Interviewer: The target is a flavin reductase like domain-containing protein: MFKKLEKNGFYYGFPVLLMTTKDKETGKSNVTPLSSSFVLGKSIVVGIGFGNKGFKNIENGSDVTFNIPDENLYESVKKIEKFTGDTEISEVKQNLGYTYCEDKFKIAGFTELAGEMVNSVRIKECPIHIEAKVTDIIKKDWFAIVTCEIQGIFVDEKIMKDDSHIDTQKWKPLIYKFREYTSTGDRLGLNFNFQEV

The starting binder is a nanobody: QVQLVESGGALVQPGGSLRLSCAASGFISSDSSMRWYRQAPGKEREWVATIVISDGYTAYEDSVKGRFTISRDDARNTVYLQMNSLKPEDTAVYYCAKGSADYSFGGDDISWGQGTQVTVSS

The two are predicted to dock like this:
Amino acid sequence: MFKKLEKNGFYYGFPVLLMTTKDKETGKSNVTPLSSSFVLGKSIVVGIGFGNKGFKNIENGSDVTFNIPDENLYESVKKIEKFTGDTEISEVKQNLGYTYCEDKFKIAGFTELAGEMVNSVRIKECPIHIEAKVTDIIKKDWFAIVTCEIQGIFVDEKIMKDDSHIDTQKWKPLIYKFREYTSTGDRLGLNFNFQEV
Amino acid sequence: QVQLVESGGALVQPGGSLRLSCAASGFISSDSSMRWYRQAPGKEREWVATIVISDGYTAYEDSVKGRFTISRDDARNTVYLQMNSLKPEDTAVYYCAKGSADYSFGGDDISWGQGTQVTVSS
């Protein structure tokens, strides 16, 4: 028997992305954790709230980098999430003129690396970096759907099988599922049309 | 918990103007957005406009863009919807809402007002 579920924001299991952008006026980097994304062809698409600093940077011409954390970065991501009722850090930043991204990088222990193909920085501690340029923005009621064209994908050698292939067994992405953080389980099998990634 | 009370709904002729108000009681954090939605009889509630509290960023549904303006008065803790060039299709109950503006994951915790009736009829 099935029941109709009345629920918005049905997050049944999506990779966590850490989107980095740059403030045009100050040159400061920002990091935004995201849980709504997909990749198809050369496109990566994300959902971003209007009040997010990363969205403001995008509208002002910033490129984007999507840094993909593995499961081991759970604690770092948790430290910078914006879902708690505690807004003291946000108010302090506003009162002192701090950029929120500086606090998030320091709080999470993230190391900035210069972008290779784009102006947005990379996060050293994330094993995968997808550098991209924004191509389209569609506004909804509280968020935008942002379409980006991938310019380059950079992968930590530690999760590589060889110079050309990712060892998918060495890397377990951080997953957001129904407000819970989890990871992937053991491989169950290969696609009938399997090719090395 | 914030309470939202809309006012200013009225009967107006096509081409007319109307300003709705939404008075908030309680704290509105800077990471919030204030929004207007509307619901015509027999239809689902639809988004109209949003204002982000922290920086005043505004966004509009396409059919009202250029005709409607959302704004706020911090001193009075009030959000407005200025509606110009009104059409019969704008007839609906208009709801004020408070939701998230800057969140990293998951759902939107919306607080709703009770609504105010706008009728556009000749």

Where do they meet?

Designer: Numbering each chain sequentially, the binder's CDR2 lies against target F50, G51 and the helix bearing F55, K56 and E59. Its framework meets target K140 and D141, CDR1 touches W142, and CDR3 reaches N52, P33 and Y176. All structures here are modeled, and every effect on binding is an estimate that no experiment has tested.

Interviewer: What does Y57->G do in the binder's CDR2?

Designer: Predicted binding is far weaker. The tyrosine rests against target F50, F55 and E59 and hydrogen-bonds to E59 and K139. Glycine, with no side chain, holds no lasting contact, and the pose shifts. The start remains the incumbent, the best design so far, on which each candidate is built.

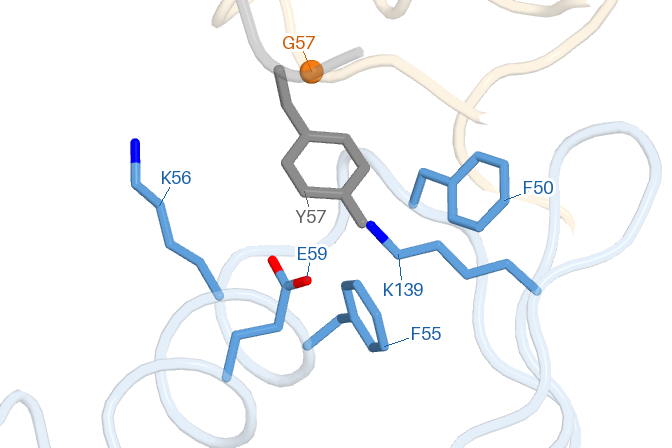
Y57->G beside target F50, F55, E59 and K139, with the old side chain gray, the new one orange and target residues blue. Here and below, any dashes link polar atoms that lie close in one sampled model; a bond that most other predictions lack is treated as absent in the text.

Interviewer: And V52->K + G106->A?

Designer: That candidate comes out far behind in the prediction. Binder V52 sits against target F50 and G51, while G106 in CDR3 grazes target Y11 and Y176. The mutant cannot be placed reliably, so contacts offer no explanation, and neither mutation can be singled out.

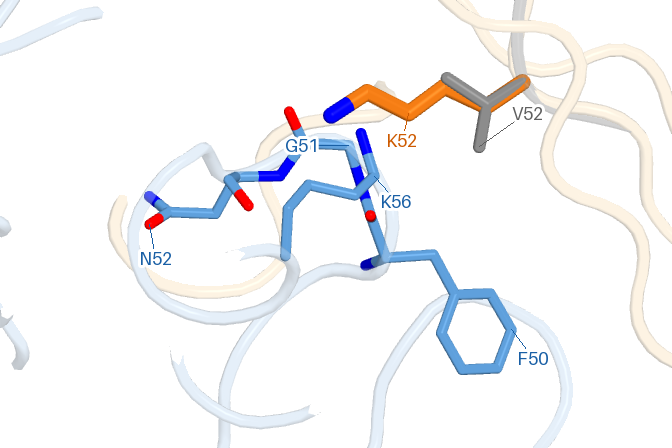
V52->K laid onto the earlier pose, near target F50, G51, N52 and K56.

Interviewer: How about Y57->T + F105->W?

Designer: It is predicted to bind much more weakly. Threonine trades the tyrosine's contacts for packing and a hydrogen bond with target K56. In CDR3, tryptophan keeps target P33 and Y176 but exchanges V16, L34 and S35 for V77 and Y181. The pose shifts, and this pair alone cannot apportion the blame.

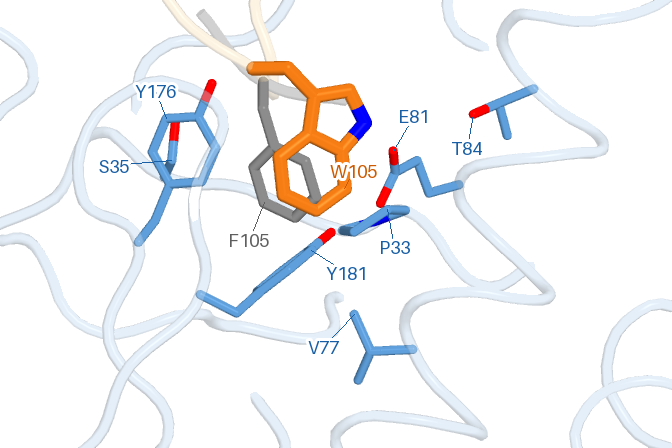
F105->W among target P33, V77, Y176 and Y181.

Interviewer: What happens with F105->V?

Designer: Predicted binding is about the same, and the incumbent stays. Of the phenylalanine's target partners, valine retains only Y176. Shedding so much contact at no clear cost suggests that the ring contributes less than its surroundings imply.

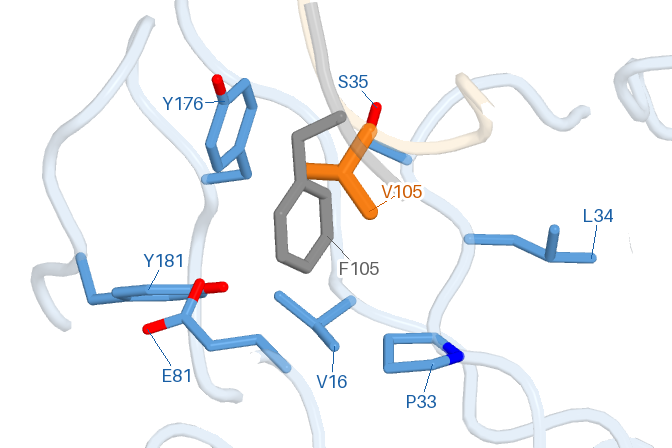
F105->V with target V16, P33, L34, S35 and Y176.

Interviewer: And R35->F, in CDR1?

Designer: The mutation is predicted to be harmful. Either side chain leans on target W142, but binder D108 loses its contact with that tryptophan, and other CDR3 contacts rearrange. The cost may therefore be indirect.

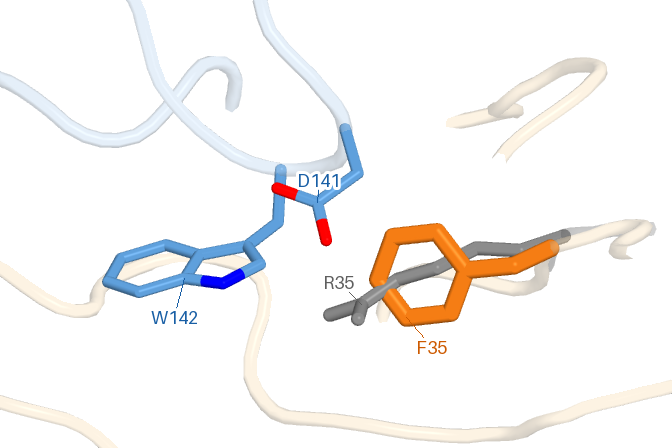
R35->F next to target D141 and W142.

Interviewer: What about G107->E, in CDR3?

Designer: Predicted binding is stronger, and this becomes the incumbent. Glycine only brushes target Y11, whereas glutamate forms a salt bridge with target K7. Binder S104 also settles against target L34. The likely benefit is pairing opposite charges from a position that was doing little.

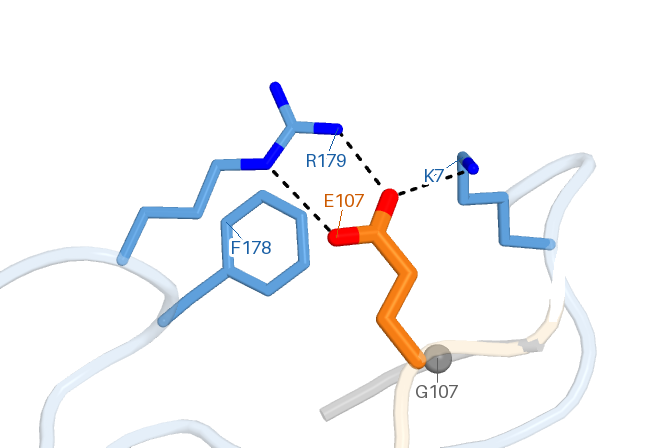
G107->E with target K7, F178 and R179.

Interviewer: How does A59->M fare in CDR2?

Designer: It falls far behind in the prediction. Alanine touches target F50, and methionine keeps that contact while reaching K139. Both target residues also meet binder Y57, so the longer side chain may crowd an already fitted patch.

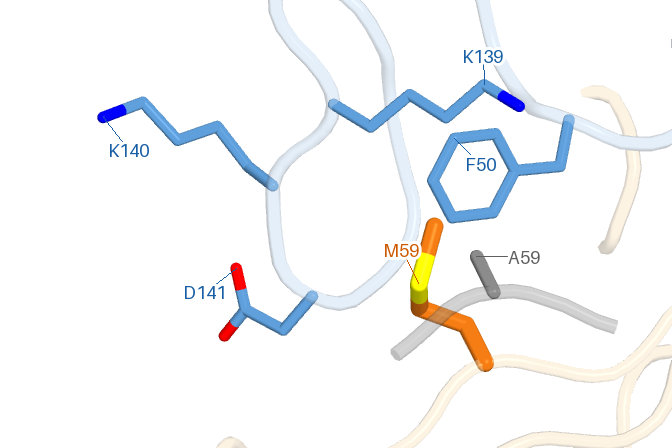
A59->M beside target F50, K139, K140 and D141.

Interviewer: And S33->Y + Y57->V?

Designer: Predicted binding is much weaker. Binder S33, in CDR1, only skims target W142, and valine at 57 lacks the tyrosine's ring and hydroxyl. No trustworthy pose emerges, leaving the new contacts and each mutation's share unknown.

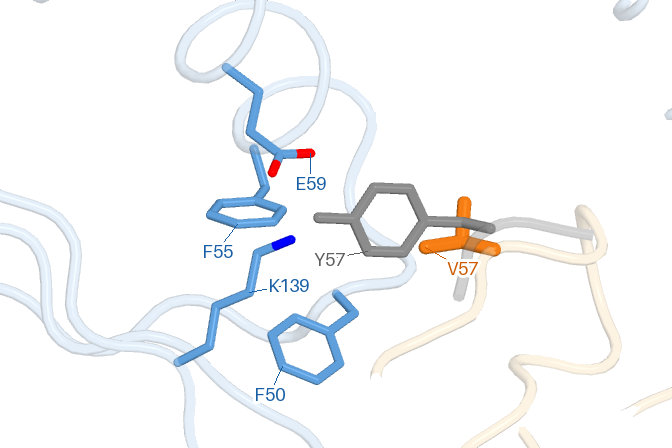
Y57->V with target F50, F55, E59 and K139.

Interviewer: What does F105->I give?

Designer: A candidate predicted to bind more weakly. Isoleucine keeps target L34, S35 and Y176, drops P33, and adds V16 and Y181. Elsewhere, hydrogen bonds appear while some packing disappears, including binder T50 against target F50. Since valine was tolerated, losing the ring is a poor explanation, and the contacts give no clear one.

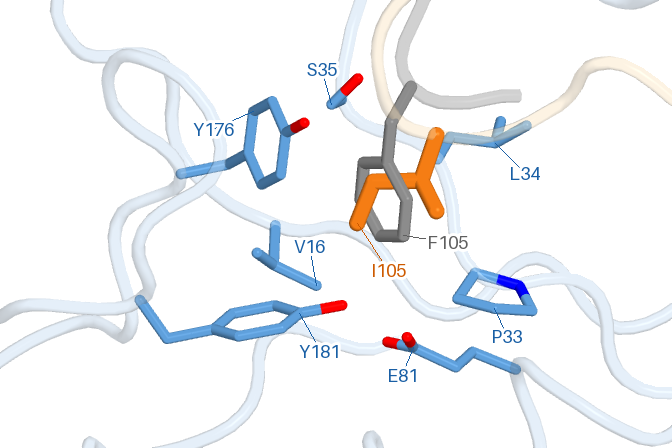
F105->I among target V16, P33, L34, S35, Y176 and Y181.

Interviewer: And its neighbor, S104->P?

Designer: This comes out ahead in the prediction and joins E107 in the incumbent. Serine hydrogen-bonds to target N52 and the backbone of P33, and touches L34. Proline simply nestles against P33. The pose shifts, bringing binder Y57 onto target K56 and binder S100 onto target W142, though binder W47 loses a hydrogen bond to the target's D141 backbone. Proline restricts backbone motion, so a better-set loop may outweigh the lost bonds.

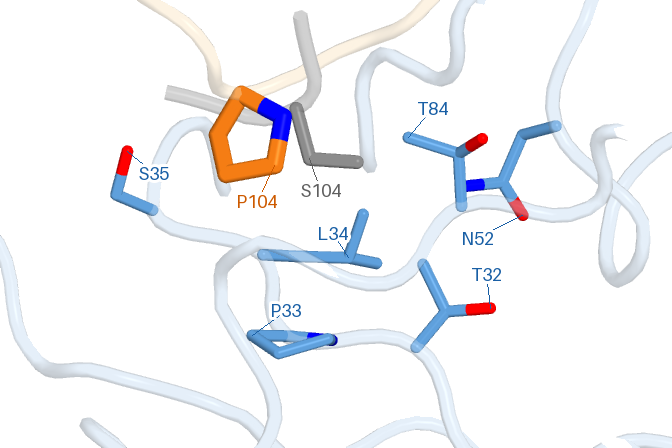
S104->P near target P33, L34, S35 and N52.

Interviewer: What about F105->W alone on that incumbent?

Designer: It is predicted to be harmless, with no clear gain, so it is not kept. In the shifted pose, phenylalanine touches only target E81. Tryptophan instead spreads over V16, P33, L34, S35, Y176 and Y181, while binder Y57 leaves target K56. Broader contact need not improve predicted binding.

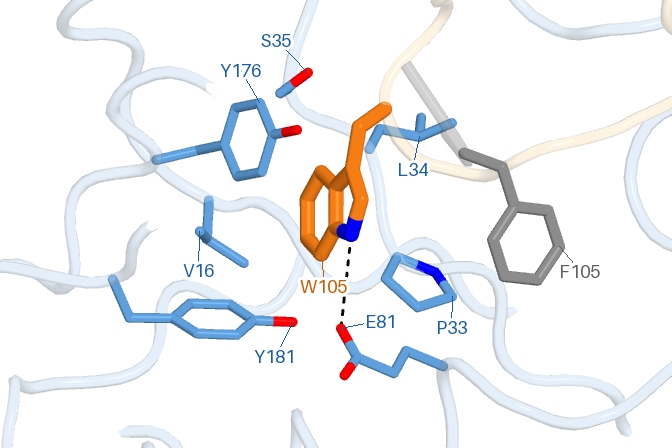
F105->W with the old binder laid onto the new pose, among target V16, P33, E81, Y176 and Y181.

Interviewer: How does Y57->W turn out?

Designer: Predicted binding is far weaker. The binder adopts a different pose, in which tryptophan merely grazes target R179 and has none of the tyrosine's partners. An aromatic ring is apparently not enough: this one is bulkier and lacks the hydroxyl that can bond to target E59 and K139.

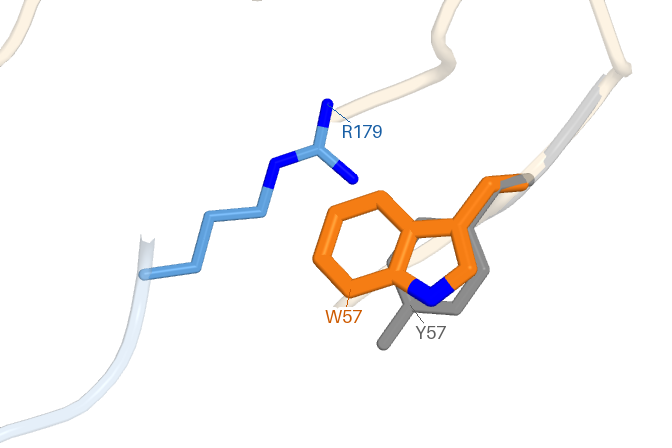
Y57->W near target R179, with the old binder laid onto the new pose.

Interviewer: And A59->L?

Designer: It comes out behind in the prediction. Like methionine, leucine adds target K139 to the existing F50 contact. Both larger hydrophobic residues lose ground, which suggests that this spot suits a small one.

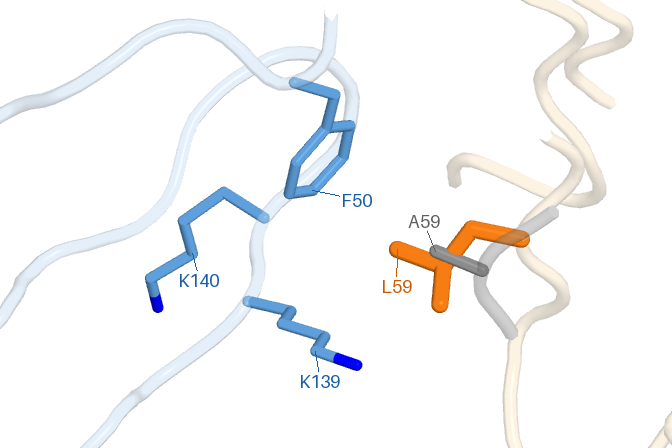
A59->L beside target F50, K139 and K140.

Interviewer: What does Y57->T do by itself?

Designer: It is predicted to be very harmful. Threonine makes no persistent contact with the target. It has a hydroxyl, but is probably too short to reach target E59 and K139, and it has no ring to lay against F50 and F55. This mutation could thus account for the earlier loss when paired with F105->W.

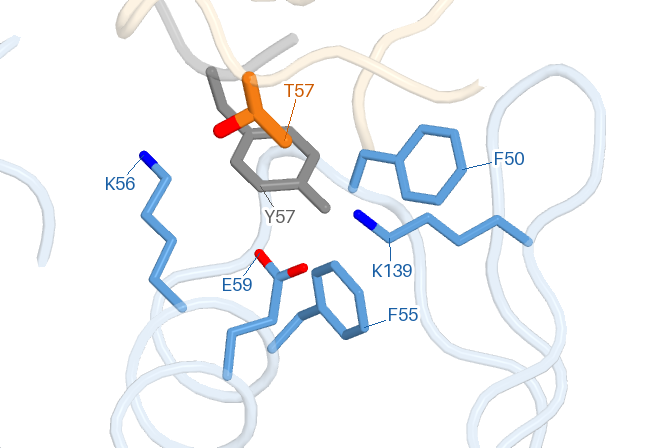
Y57->T with target F50, F55, K56, E59 and K139.

Interviewer: And S100->V + F105->W?

Designer: That candidate is predicted to bind more tightly and becomes the incumbent. Valine, like serine, touches target W142, but offers the ring a more hydrophobic surface. Tryptophan keeps target E81 and adds P33, Y176 and Y181. Binder W47 gains target K139 and recovers its bond to the D141 backbone, while binder R35 loses a salt bridge to D141. Since F105->W alone was neutral on the same incumbent, valine appears to matter, either itself or together with tryptophan.

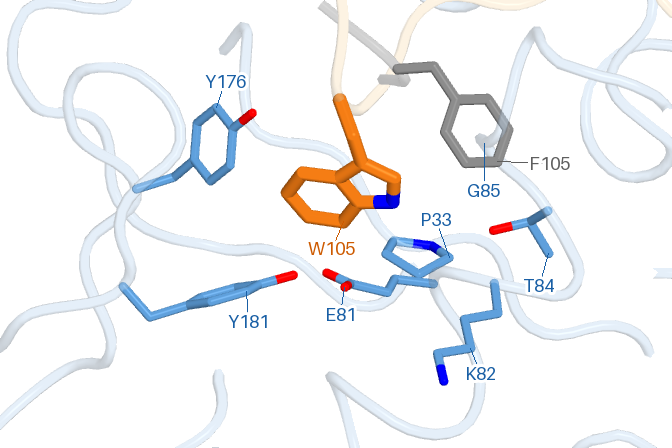
F105->W among target P33, E81, Y176 and Y181.

Interviewer: What about S29->F, in CDR1?

Designer: Predicted binding is much weaker, so the incumbent stands. Serine lies against target I89, whereas phenylalanine finds no stable partner. The pose shifts, costing binder V100 its contact with target W142, binder A101 its backbone bond to target F50, and binder E107 its salt bridge to target K7. The ring may be too large for the earlier arrangement.

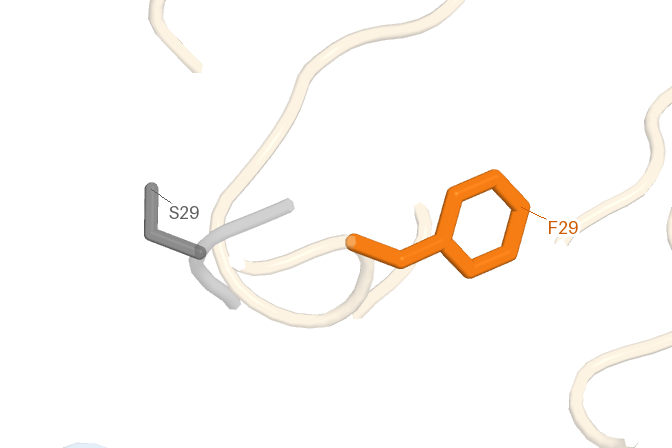
S29->F with the old binder laid onto the new pose and no target residue close enough to draw.

Interviewer: Which design is best overall?

Designer: The one carrying S100->V + S104->P + F105->W + G107->E. It comes out far ahead of the start in the prediction, with a confidently modeled interface: QVQLVESGGALVQPGGSLRLSCAASGFISSDSSMRWYRQAPGKEREWVATIVISDGYTAYEDSVKGRFTISRDDARNTVYLQMNSLKPEDTAVYYCAKGVADYPWGEDDISWGQGTQVTVSS

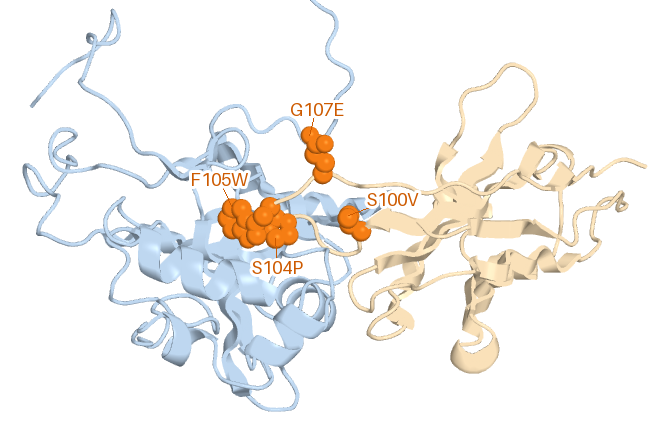
The whole final complex, target pale blue and binder pale orange, with side chains that differ from the start as orange spheres.

Interviewer: So what does this target want from a binder?

Designer: The predictions favor tyrosine at binder position 57, with its ring against target F50 and F55 and hydrogen bonds to E59 and K139. Around it, binder T50, V52 and a small A59 cover target F50, and binder D55 pairs with target K56. Framework Y37 and W47 hydrogen-bond to target D141, though no candidate tests them.

In CDR3, they favor glutamate at 107, which ends up bridging target K7 and R179, and proline at 104 against target P33. Valine at 100, against target W142, is favored in combination with tryptophan at 105. Binder A101 and D102 supply hydrogen bonds to the target loop from F50 to N52. Position 105 tolerates phenylalanine, valine or tryptophan in the settings tried, but not isoleucine.

The predictions argue against replacing Y57, enlarging A59, putting phenylalanine at 29 or 35, and combining lysine at 52 with alanine at 106. They reward matched charge and shape more reliably than added bulk.